# Mutating an antibody Fv against a thioredoxin-like protein from Filimonas lacunae

The target is a thioredoxin-like protein from Filimonas lacunae: MAIILLCAFRADWETNLEKAKMKAAREHKYILLNFSGSDWCGPCIRLKETLFSSTAFVQFADSSLVLLNADFPRQKKNRLTAQQQQLNNQLADQYNPSGNFPMTILLNAEGKPVKEWIGIPKEDGFGFITEINTIIHGK

The starting design is an antibody Fv, with heavy chain HC and light chain LC, each numbered sequentially as shown: VH: EVQLVESGGGLVQPGGSLRLSCAASEFTVSSYSMSWVRQAPGKGLEWVSVIYIRGETYYADSVKGRFTISRDSSKNTLYLQMNSLRAEDTAVYYCARVRAGQGSDYWGQGTLVTVSS VL: DIQMTQPPSPLFASVGDRVTITCRASQSVDINLAWYQQKPGKAPKLLIYKADELRSGVPSRFSGSGSETEFTLTISSLQPDDFATYYCQQSKGNTYTFGQGTKVEIK

Predicted structure:
């Protein structure tokens, strides 16, 4: 008798840019990079809980994106390893030099920016997905 | 250790031009945002310009249109081209390495620019 | 541009005093606020970044607090080496404006 396990679908977020690039190149996908302050940034928390957790976004991301997260927690209990903090600082230096939170950036597989959203995207979840899909397929 | 060394300062007449250089060691200038900050004698710090890793540049209003920040990765050097100099540009000019959202973690010793008749 | 305002100089203090320097931004800079110490004839030194993160090698008597528009640098027990000028700097957006500086002088 086979036991069918129903697993909750969730997006897997990478935390290393070079790994994200390799996966994007291999799977012919774009990278969506998000800068977050997970324990102090109210808009970042809302963005994660609404847009990035939505079923529509998770399904779209699974087929079309490599997700990359750069978190900057402030509370001691949430501190990242020194290595991960260094990677996130380097990502910010390269892609978020103005220090915005939240900040979301669509990159091609080579890591070149093609679209940026400062703060919470103005489009709702469906509009956000449609905008990305148009960019990916519209060249 | 990270080091930044400015050069090219000196005495210049109003309306003249100078180019400042900032030689970096122990890191690549194109791998970080880089900035110029100046300090008039006896006065506070004034941000002048920044160049981001991707090459975008920004300027304080007081120098916009007259100063140009640039870099040369082959020489690992940051530059500030200063044109149409005025007396109020008299200052010690520092170059600094910038970290996103953090400010400037390393500074040079400064080079003095004096604009006087 | 975002304007940064610090208390007027000088601020007189004695060794052992608790010294507090405030910095006010004309609009929110989130946590993108740095504090620098500068001594005469020397380049500034970064003390605090991200409003409250102490740079490695900076004595623990220095601390920072605040967010958005109101920020504070605190020296819990002033030492002789701490007589200097202190600057705040915002780094939100594409400009990097400084406060005018606060000089801490011996009383």
């Amino acid at each position: 008798m086979a036991i069918i396990l129903l697993c909750a679908f969730r997006a897997d977020w990478e935390t290393n840019l070079e790994k994200a690039k390799m996966k994007a190149a291999r799977e012919h996908k774009y990278i969506l990079l998000n800068f977050s302050g997970s324990d102090w940034c109210g808009p970042c928390i809302r963005l994660k809980e609404t847009l990035f957790s939505s079923t529509a976004f998770v399904q779209f991301a699974d087929s079309s994106l490599v997700l990359l997260n750069a978190d900057f927690p402030r509370q001691k209990k949430n501190r990242l390893t020194a290595q991960q903090q260094q990677l996130n600082n380097q990502l910010a230096d390269q892609y978020n030099p103005s220090g915005n939170f939240p900040m979301t950036i669509l990159l091609n597989a080579e890591g070149k920016p093609v679209k940026e959203w400062i703060g919470i995207p103005k489009e709702d979840g469906f509009g956000f997905i449609t905008e990305i899909n148009t960019i990916i397929h519209g060249k | 250790e990270v080091q930044l060394v400015e050069s090219g300062g000196g005495l210049v007449q109003p309306g003249g031009s100078l180019r400042l250089s900032c030689a970096a060691s122990e890191f690549t200038v194109s791998s970080y945002s880089m900035s110029w900050v100046r300090q008039a004698p006896g006065k506070g710090l004034e941000w002048v310009s920044v160049i981001y890793i991707r090459g975008e540049t920004y300027y304080a209003d007081s120098v916009k249109g007259r100063f140009t920040i640039s870099r040369d990765s082959s020489k690992n050097t940051l530059y500030l081209q200063m044109n149409s100099l005025r007396a109020e540009d008299t200052a010690v000019y520092y170059c600094a390495r910038v970290r996103a959202g953090q400010g400037s973690d390393y500074w040079g010793q400064g080079t003095l620019v004096t604009v006087s008749s | 541009d975002i304007q940064m305002t610090q208390p007027p100089s000088p601020l007189f203090a004695s060794v052992g005093d608790r010294v507090t320097i405030t910095c006010r931004a004309s609009q929110s800079v989130d946590i993108n606020l740095a504090w620098y110490q500068q001594k005469p004839g020397k380049a500034p030194k970064l003390l605090i970044y991200k409003a409250d993160e102490l740079r490695s090698g900076v004595p623990s008597r220095f601390s920072g607090s605040g967010s958005e528009t109101e920020f504070t640098l605190t020296i819990s027990s002033l030492q002789p080496d701490d007589f200097a000028t202190y600057y705040c700097q915002q780094s939100k957006g594409n400009t990097y404006t400084f406060g005018q500086g606060t000089k801490v002088e011996i009383k």

The structures here are computed, and so is every verdict on binding, which reflects how a structure prediction model rates each variant's interface; nothing has been measured.

Trial 1. The mutation is HC A100T, in the third heavy-chain loop, CDR-H3. A100 is a small residue that packs against the target's A92 and P97, while its backbone hydrogen-bonds to the target's D93. Once A100T is introduced, the binder is predicted to become a weaker one, and the working design stays as it is. T100 keeps those contacts and adds more, including side-chain hydrogen bonds to D93 and to the backbone of A92. Elsewhere, LC N32 loses its hydrogen bond to the backbone of the target's G99. The gains at T100 don't explain the drop, so its cause stays open.

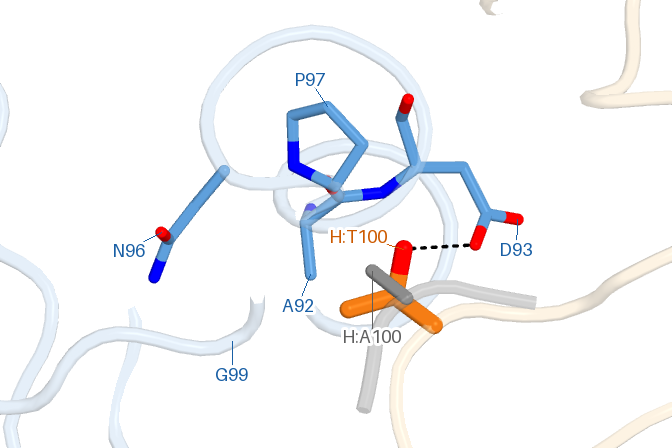
HC A100T in close-up, with the old side chain in gray, the new one in orange and target residues A92, D93, N96, P97 and G99 in blue. These views use one predicted model apiece and draw its polar contacts as dashes; the description keeps to bonds found in a majority of the models.

Trial 2. Next comes HC R99N, one position earlier in CDR-H3. R99 packs on the target's D93 and forms a salt bridge with it, positive charge against negative. For R99N the model's verdict is a binder likely far looser than the working design, so R99 stays. The model cannot place N99 with confidence, so no new contacts can be read. The likely reason is charge: asparagine is shorter than arginine and neutral, so it cannot form a salt bridge with D93.

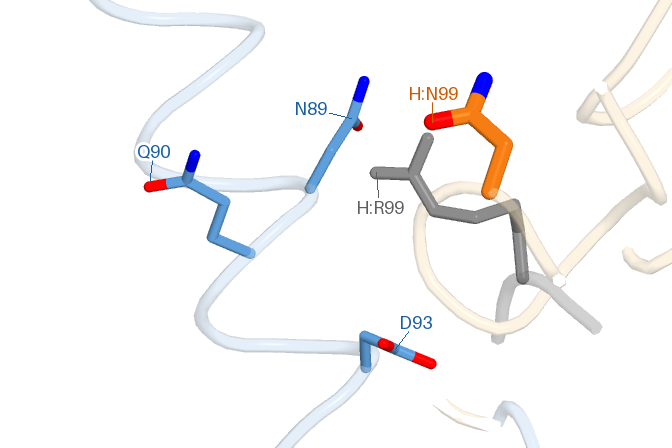
HC R99N in close-up, near target residues N89, Q90 and D93.

Trial 3. The mutation is LC D30L, in the first light-chain loop, CDR-L1. D30 is a charged residue with no steady contact on the target. The D30L variant, set against the working design, is predicted to be a stronger binder, and it becomes the new working design. L30 packs on the target's W40 and F101, and HC Q102 gains a hydrogen bond to the target's N89. Leucine probably suits this spot because it is greasy, as are the aromatic rings it now meets.

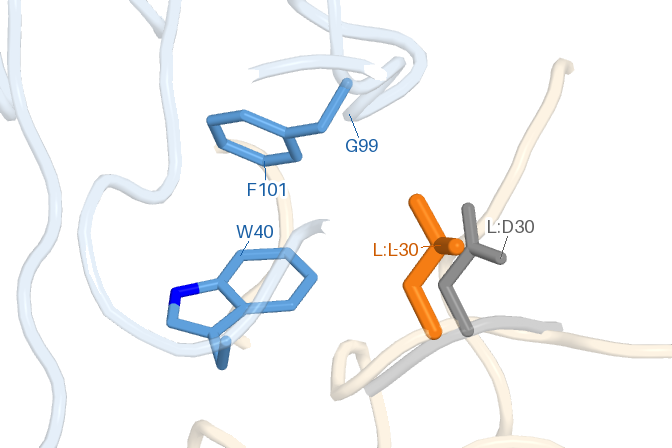
LC D30L in close-up, near target residues W40, G99 and F101.

Trial 4. The mutation is LC A51I, in CDR-L2, where A51 only grazes the target's R74. Modelled in complex with the target, the A51I variant is seemingly no different as a binder, and it is not carried forward. I51 still only grazes R74. Around it the contacts shuffle: LC L30 packs on the target's N100, LC I31 on F101 and LC N32 on G99, while HC Q102 loses its hydrogen bond to N89. Those changes may roughly cancel, since the extra bulk at 51 finds little to press against.

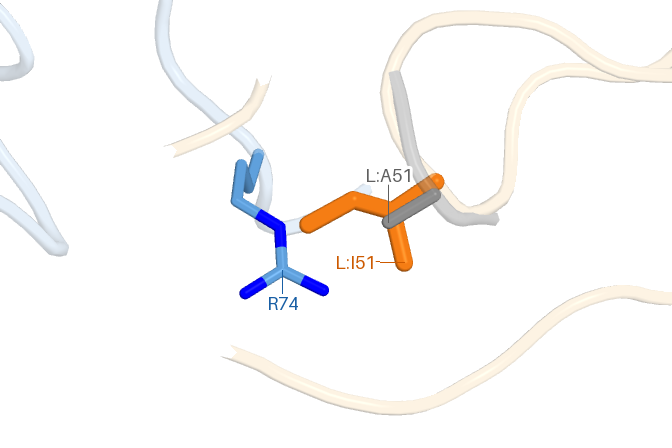
LC A51I in close-up, near target residue R74.

Trial 5. Two mutations arrive together, HC R99K and LC D52N. R99 holds its salt bridge with the target's D93, and D52, in CDR-L2, holds another with the target's R74. With R99K/D52N on the binder, predicted binding is far down against the working design, which stays unchanged. K99 merely brushes D93 and N52 merely brushes R74, and HC Q102 again loses its hydrogen bond to N89. Lysine keeps the positive charge but, in this model, not the contact, while asparagine gives up the negative charge that R74 can pair with. The trial cannot say how much each mutation costs.

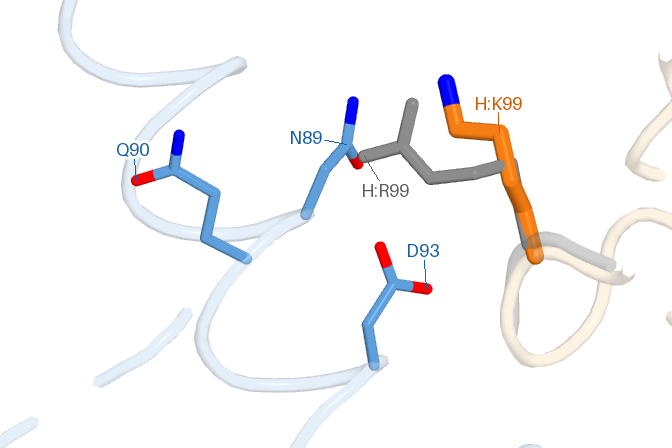
HC R99K in close-up, near target residues N89, Q90 and D93.

Trial 6. The pair is HC S33G/R99I. S33, in CDR-H1, lies lightly against the target's D93 and P97, and R99 makes its salt bridge with D93. Once S33G/R99I is introduced, the binder is predicted to become a much weaker one, and the working design is kept. Neither new residue is placed with confidence, so the contacts give no explanation. Isoleucine has no charge to offer D93, which fits the result, but S33G may contribute as well.

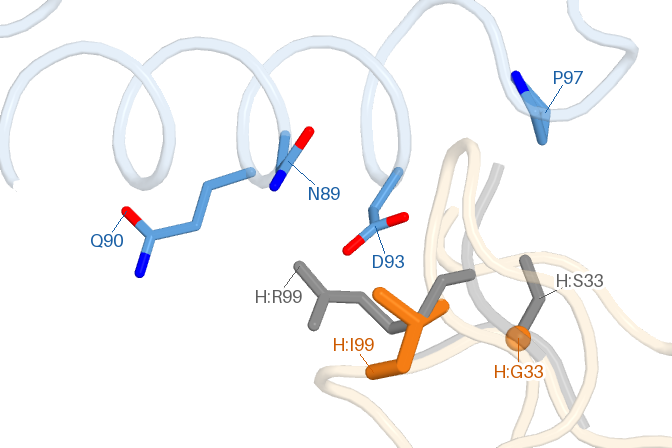
HC S33G and R99I laid onto the earlier design's pose, near target residues N89, Q90, D93 and P97.

Trial 7. The pair is HC S33L/I53R. S33 again has only its light touch on the target's D93 and P97, while I53, in CDR-H2, packs on the target's D93 and Q94. The verdict for S33L/I53R is a binder likely far looser than the working design, and neither mutation is kept. The model is not confident where L33 or R53 sits. Both side chains are larger than the ones they replace, so crowding is possible, but the contacts do not show it, and the two effects cannot be separated.

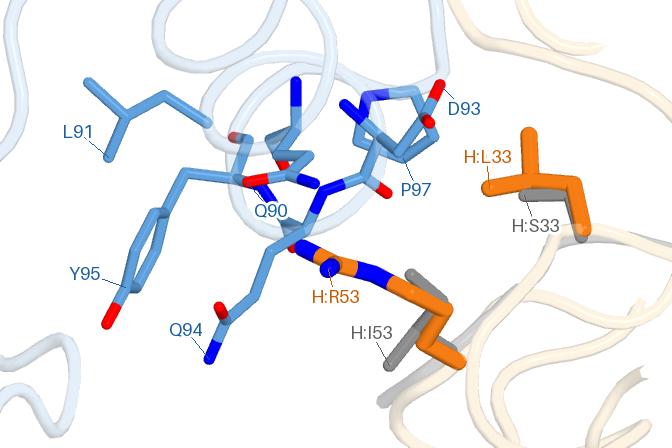
HC S33L and I53R laid onto the earlier design's pose, near target residues Q90, L91, D93, Q94, Y95 and P97.

Trial 8. The mutation is LC L30F, which revisits the CDR-L1 position where leucine packs on the target's W40 and F101. The L30F variant, set against the working design, is predicted to be a weaker binder, so L30 remains. F30 still packs on W40 but no longer on F101. Nearby, LC I31 stops packing on W40, LC D52 loses its salt bridge with the target's R74, and HC Q102 loses its hydrogen bond to N89. Phenylalanine is greasy too, so its larger, rigid ring is perhaps what fits poorly.

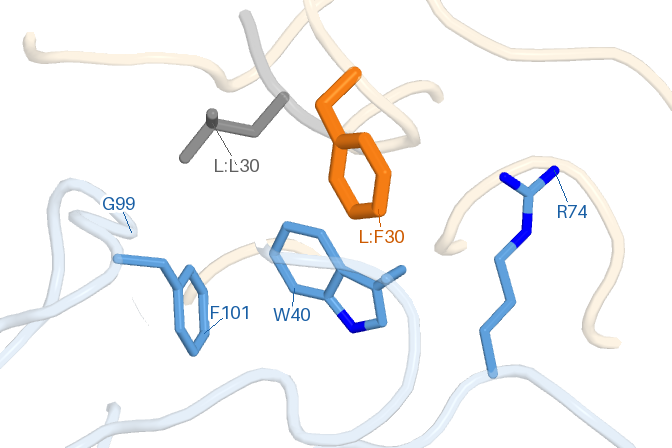
LC L30F in close-up, near target residues W40, R74, G99 and F101.

Trial 9. The pair is HC G101L/LC A51I. G101, in CDR-H3, has no side chain and only grazes the target's P97; A51 only grazes R74. Modelled in complex with the target, this variant is seemingly a stronger binder, and both mutations enter the working design. L101 packs on the target's F72 and F101, while I51 still only grazes R74. LC N32 now packs on G99, though HC Q102 loses its hydrogen bond to N89 and LC G66 a backbone one to R74. Since A51I alone is predicted flat in trial 4, on this same background, the gain more likely comes from G101L, which sets a greasy side chain against aromatic rings.

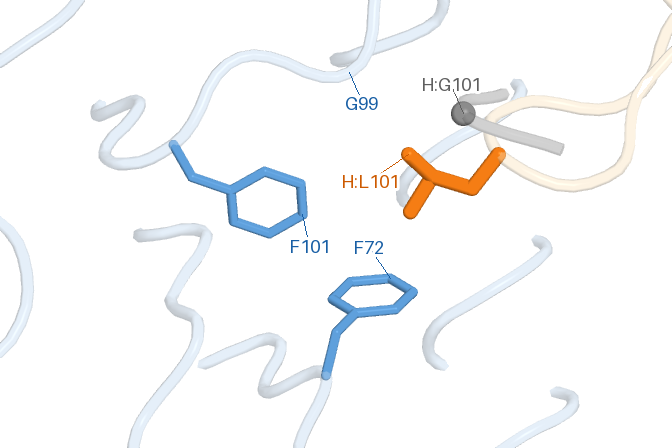
HC G101L in close-up, near target residues F72, G99 and F101.

Trial 10. The pair is HC Y52N/R99G. Y52, in CDR-H2, packs its ring on the target's P97, and R99 keeps its salt bridge with D93. With Y52N/R99G on the binder, predicted binding is far down against the working design, which is unchanged. N52 only skims P97 and G99 only skims D93. HC Q102 and LC K50 both gain hydrogen bonds to the target's N89, but HC R54 stops packing on P113 and LC Y96 loses its hydrogen bond to the backbone of P97. Glycine has no side chain to pair with D93, a likely part of the loss, though Y52N may add to it.

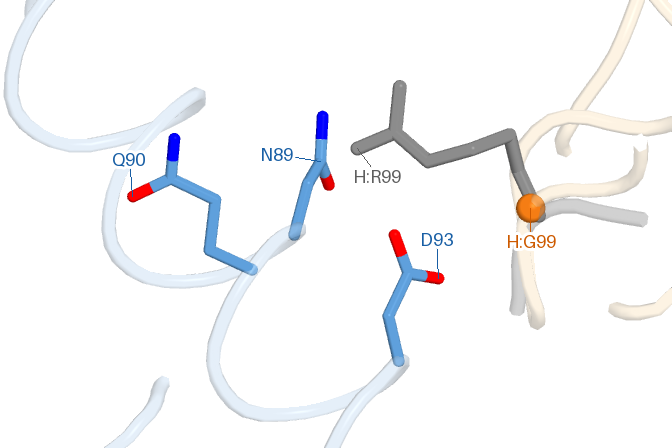
HC R99G in close-up, near target residues N89, Q90 and D93.

Trial 11. The pair is HC S33N/Y52L. S33 has its light touch on the target's D93 and P97, and Y52 packs on P97. Once S33N/Y52L is introduced, the binder is predicted to become neither tighter nor weaker, and the pair is left out. N33's side chain hydrogen-bonds to the backbone of D93, and L52 still packs on P97. LC N94 gains a hydrogen bond to the target's S98, while HC A100 stops packing on P97 and LC Y96 loses its hydrogen bond there. Leucine, also bulky and greasy, seems able to stand in for tyrosine against the proline.

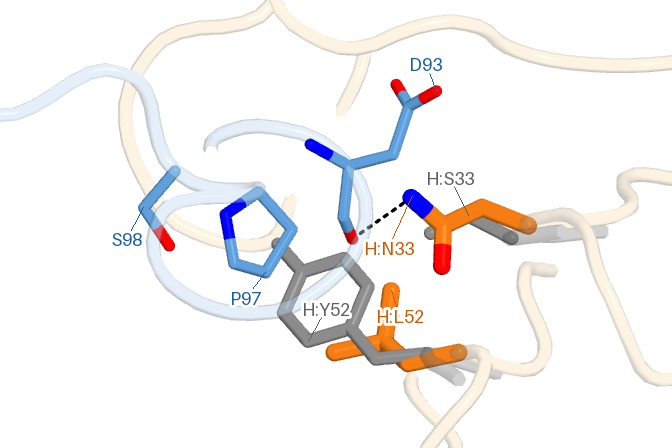
HC S33N and Y52L in close-up, near target residues D93, P97 and S98.

Trial 12. The pair is LC N32A/G93Q. N32, in CDR-L1, packs on the target's G99 and hydrogen-bonds to its backbone; G93, in CDR-L3, grazes S98. The verdict for N32A/G93Q is a binder likely on par with the working design, so neither mutation is adopted. A32 keeps only a slight touch on S98, and LC Y96 loses its hydrogen bond to the backbone of P97. In return, the backbones of Q93 and LC N94 hydrogen-bond to S98. These new bonds may offset what alanine, with no polar side chain, gives up.

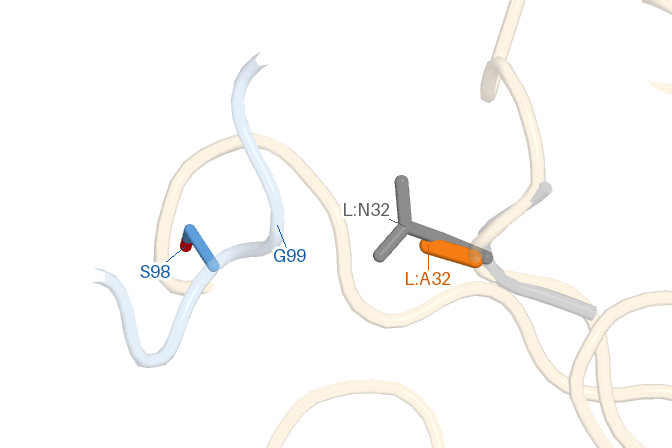
LC N32A in close-up, near target residues S98 and G99.

Trial 13. The pair is LC K92L/G93Y, neighbors in CDR-L3 that both only graze the target's S98. The K92L/G93Y variant, set against the working design, is predicted to be a stronger binder, and both mutations are carried forward. L92 packs on the target's N100 and its backbone hydrogen-bonds to S98, as do the backbones of LC S91 and N94. Y93 still only grazes S98, and LC Y96 loses its hydrogen bond to the backbone of P97. The new contacts at L92 hint that it matters more, but no variant tests either mutation alone.

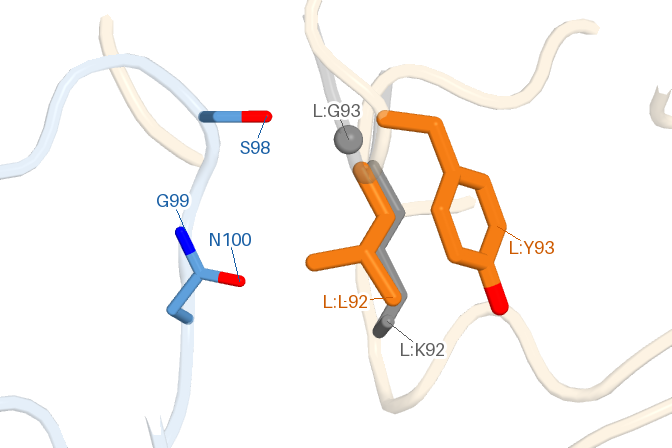
LC K92L and G93Y in close-up, near target residues S98, G99 and N100.

Trial 14. The pair is HC Y52A/LC I31A. Y52 packs on the target's P97, and I31, in CDR-L1, packs on W40, R74 and F101. Modelled in complex with the target, the variant is seemingly a much weaker binder, and the working design stands. A52 only skims P97, and A31 keeps W40 alone. HC L101 stops packing on G99, and LC S91 and L92 lose their backbone hydrogen bonds to S98. LC I51 now packs on R74 and LC E53 forms a salt bridge with the target's R79, evidently without making up the difference. Alanine is too small to fill the space of either old side chain, though the two losses cannot be told apart.

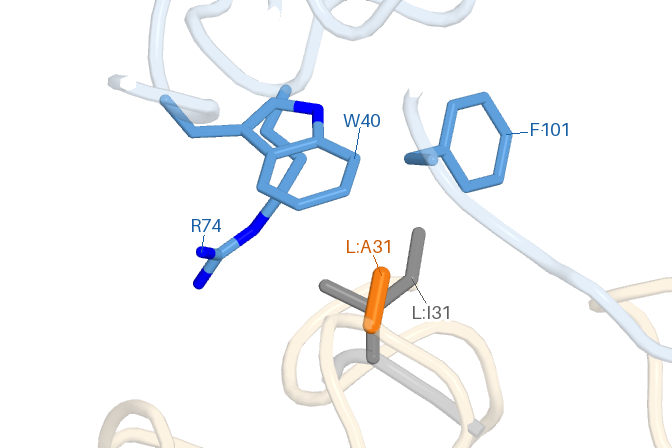
LC I31A in close-up, near target residues W40, R74 and F101.

The best design overall is therefore the one from trial 13, carrying HC G101L and LC D30L/A51I/K92L/G93Y, and it is predicted to bind far better than the start: VH: EVQLVESGGGLVQPGGSLRLSCAASEFTVSSYSMSWVRQAPGKGLEWVSVIYIRGETYYADSVKGRFTISRDSSKNTLYLQMNSLRAEDTAVYYCARVRALQGSDYWGQGTLVTVSS VL: DIQMTQPPSPLFASVGDRVTITCRASQSVLINLAWYQQKPGKAPKLLIYKIDELRSGVPSRFSGSGSETEFTLTISSLQPDDFATYYCQQSLYNTYTFGQGTKVEIK

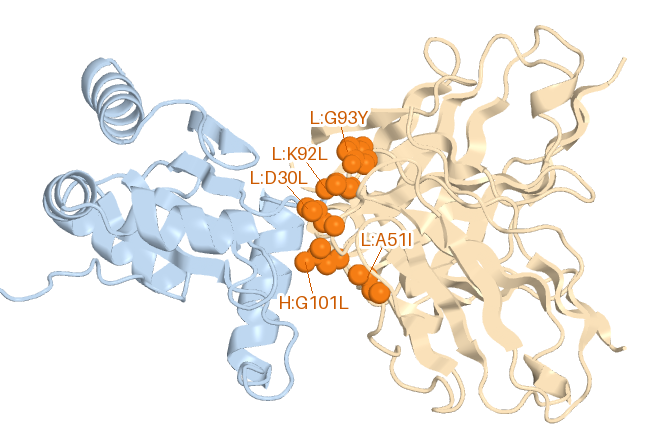
The whole final complex, with the target in pale blue, the binder in pale orange and the side chains that differ from the start as orange spheres.

What does this target want from a binder? The predictions most clearly favor arginine at HC 99, facing the target's D93. Asparagine alone is far worse there, and lysine, isoleucine and glycine all appear in far weaker pairs, so even a retained positive charge may not be enough.

Around the target's W40, F72 and F101, they favor greasy side chains of the right size. Leucine does better at LC 30 than either aspartate or phenylalanine, leucine at HC 101 probably helps, and isoleucine at LC 31 is worth keeping, though its replacement is tried only alongside another mutation. Against P97, HC 52 seems to need bulk: leucine is tolerated in a pair, while asparagine and alanine appear only in pairs that fare badly.

At HC 100 the small alanine is favored over threonine, even though threonine makes more contacts. In CDR-L3, leucine at LC 92 with tyrosine at LC 93 goes with backbone hydrogen bonds to S98, though their shares are unknown. LC 51 looks tolerant, and LC N32 may be replaceable, since N32A costs nothing visible when paired with G93Q.

The predictions advise against removing the charge at HC 99, shrinking the greasy contacts, or assuming that a larger side chain or an extra hydrogen bond must help. Swapping LC D52, which pairs with R74, or HC I53 also looks risky, but each is tried only alongside another mutation, so that caution is provisional.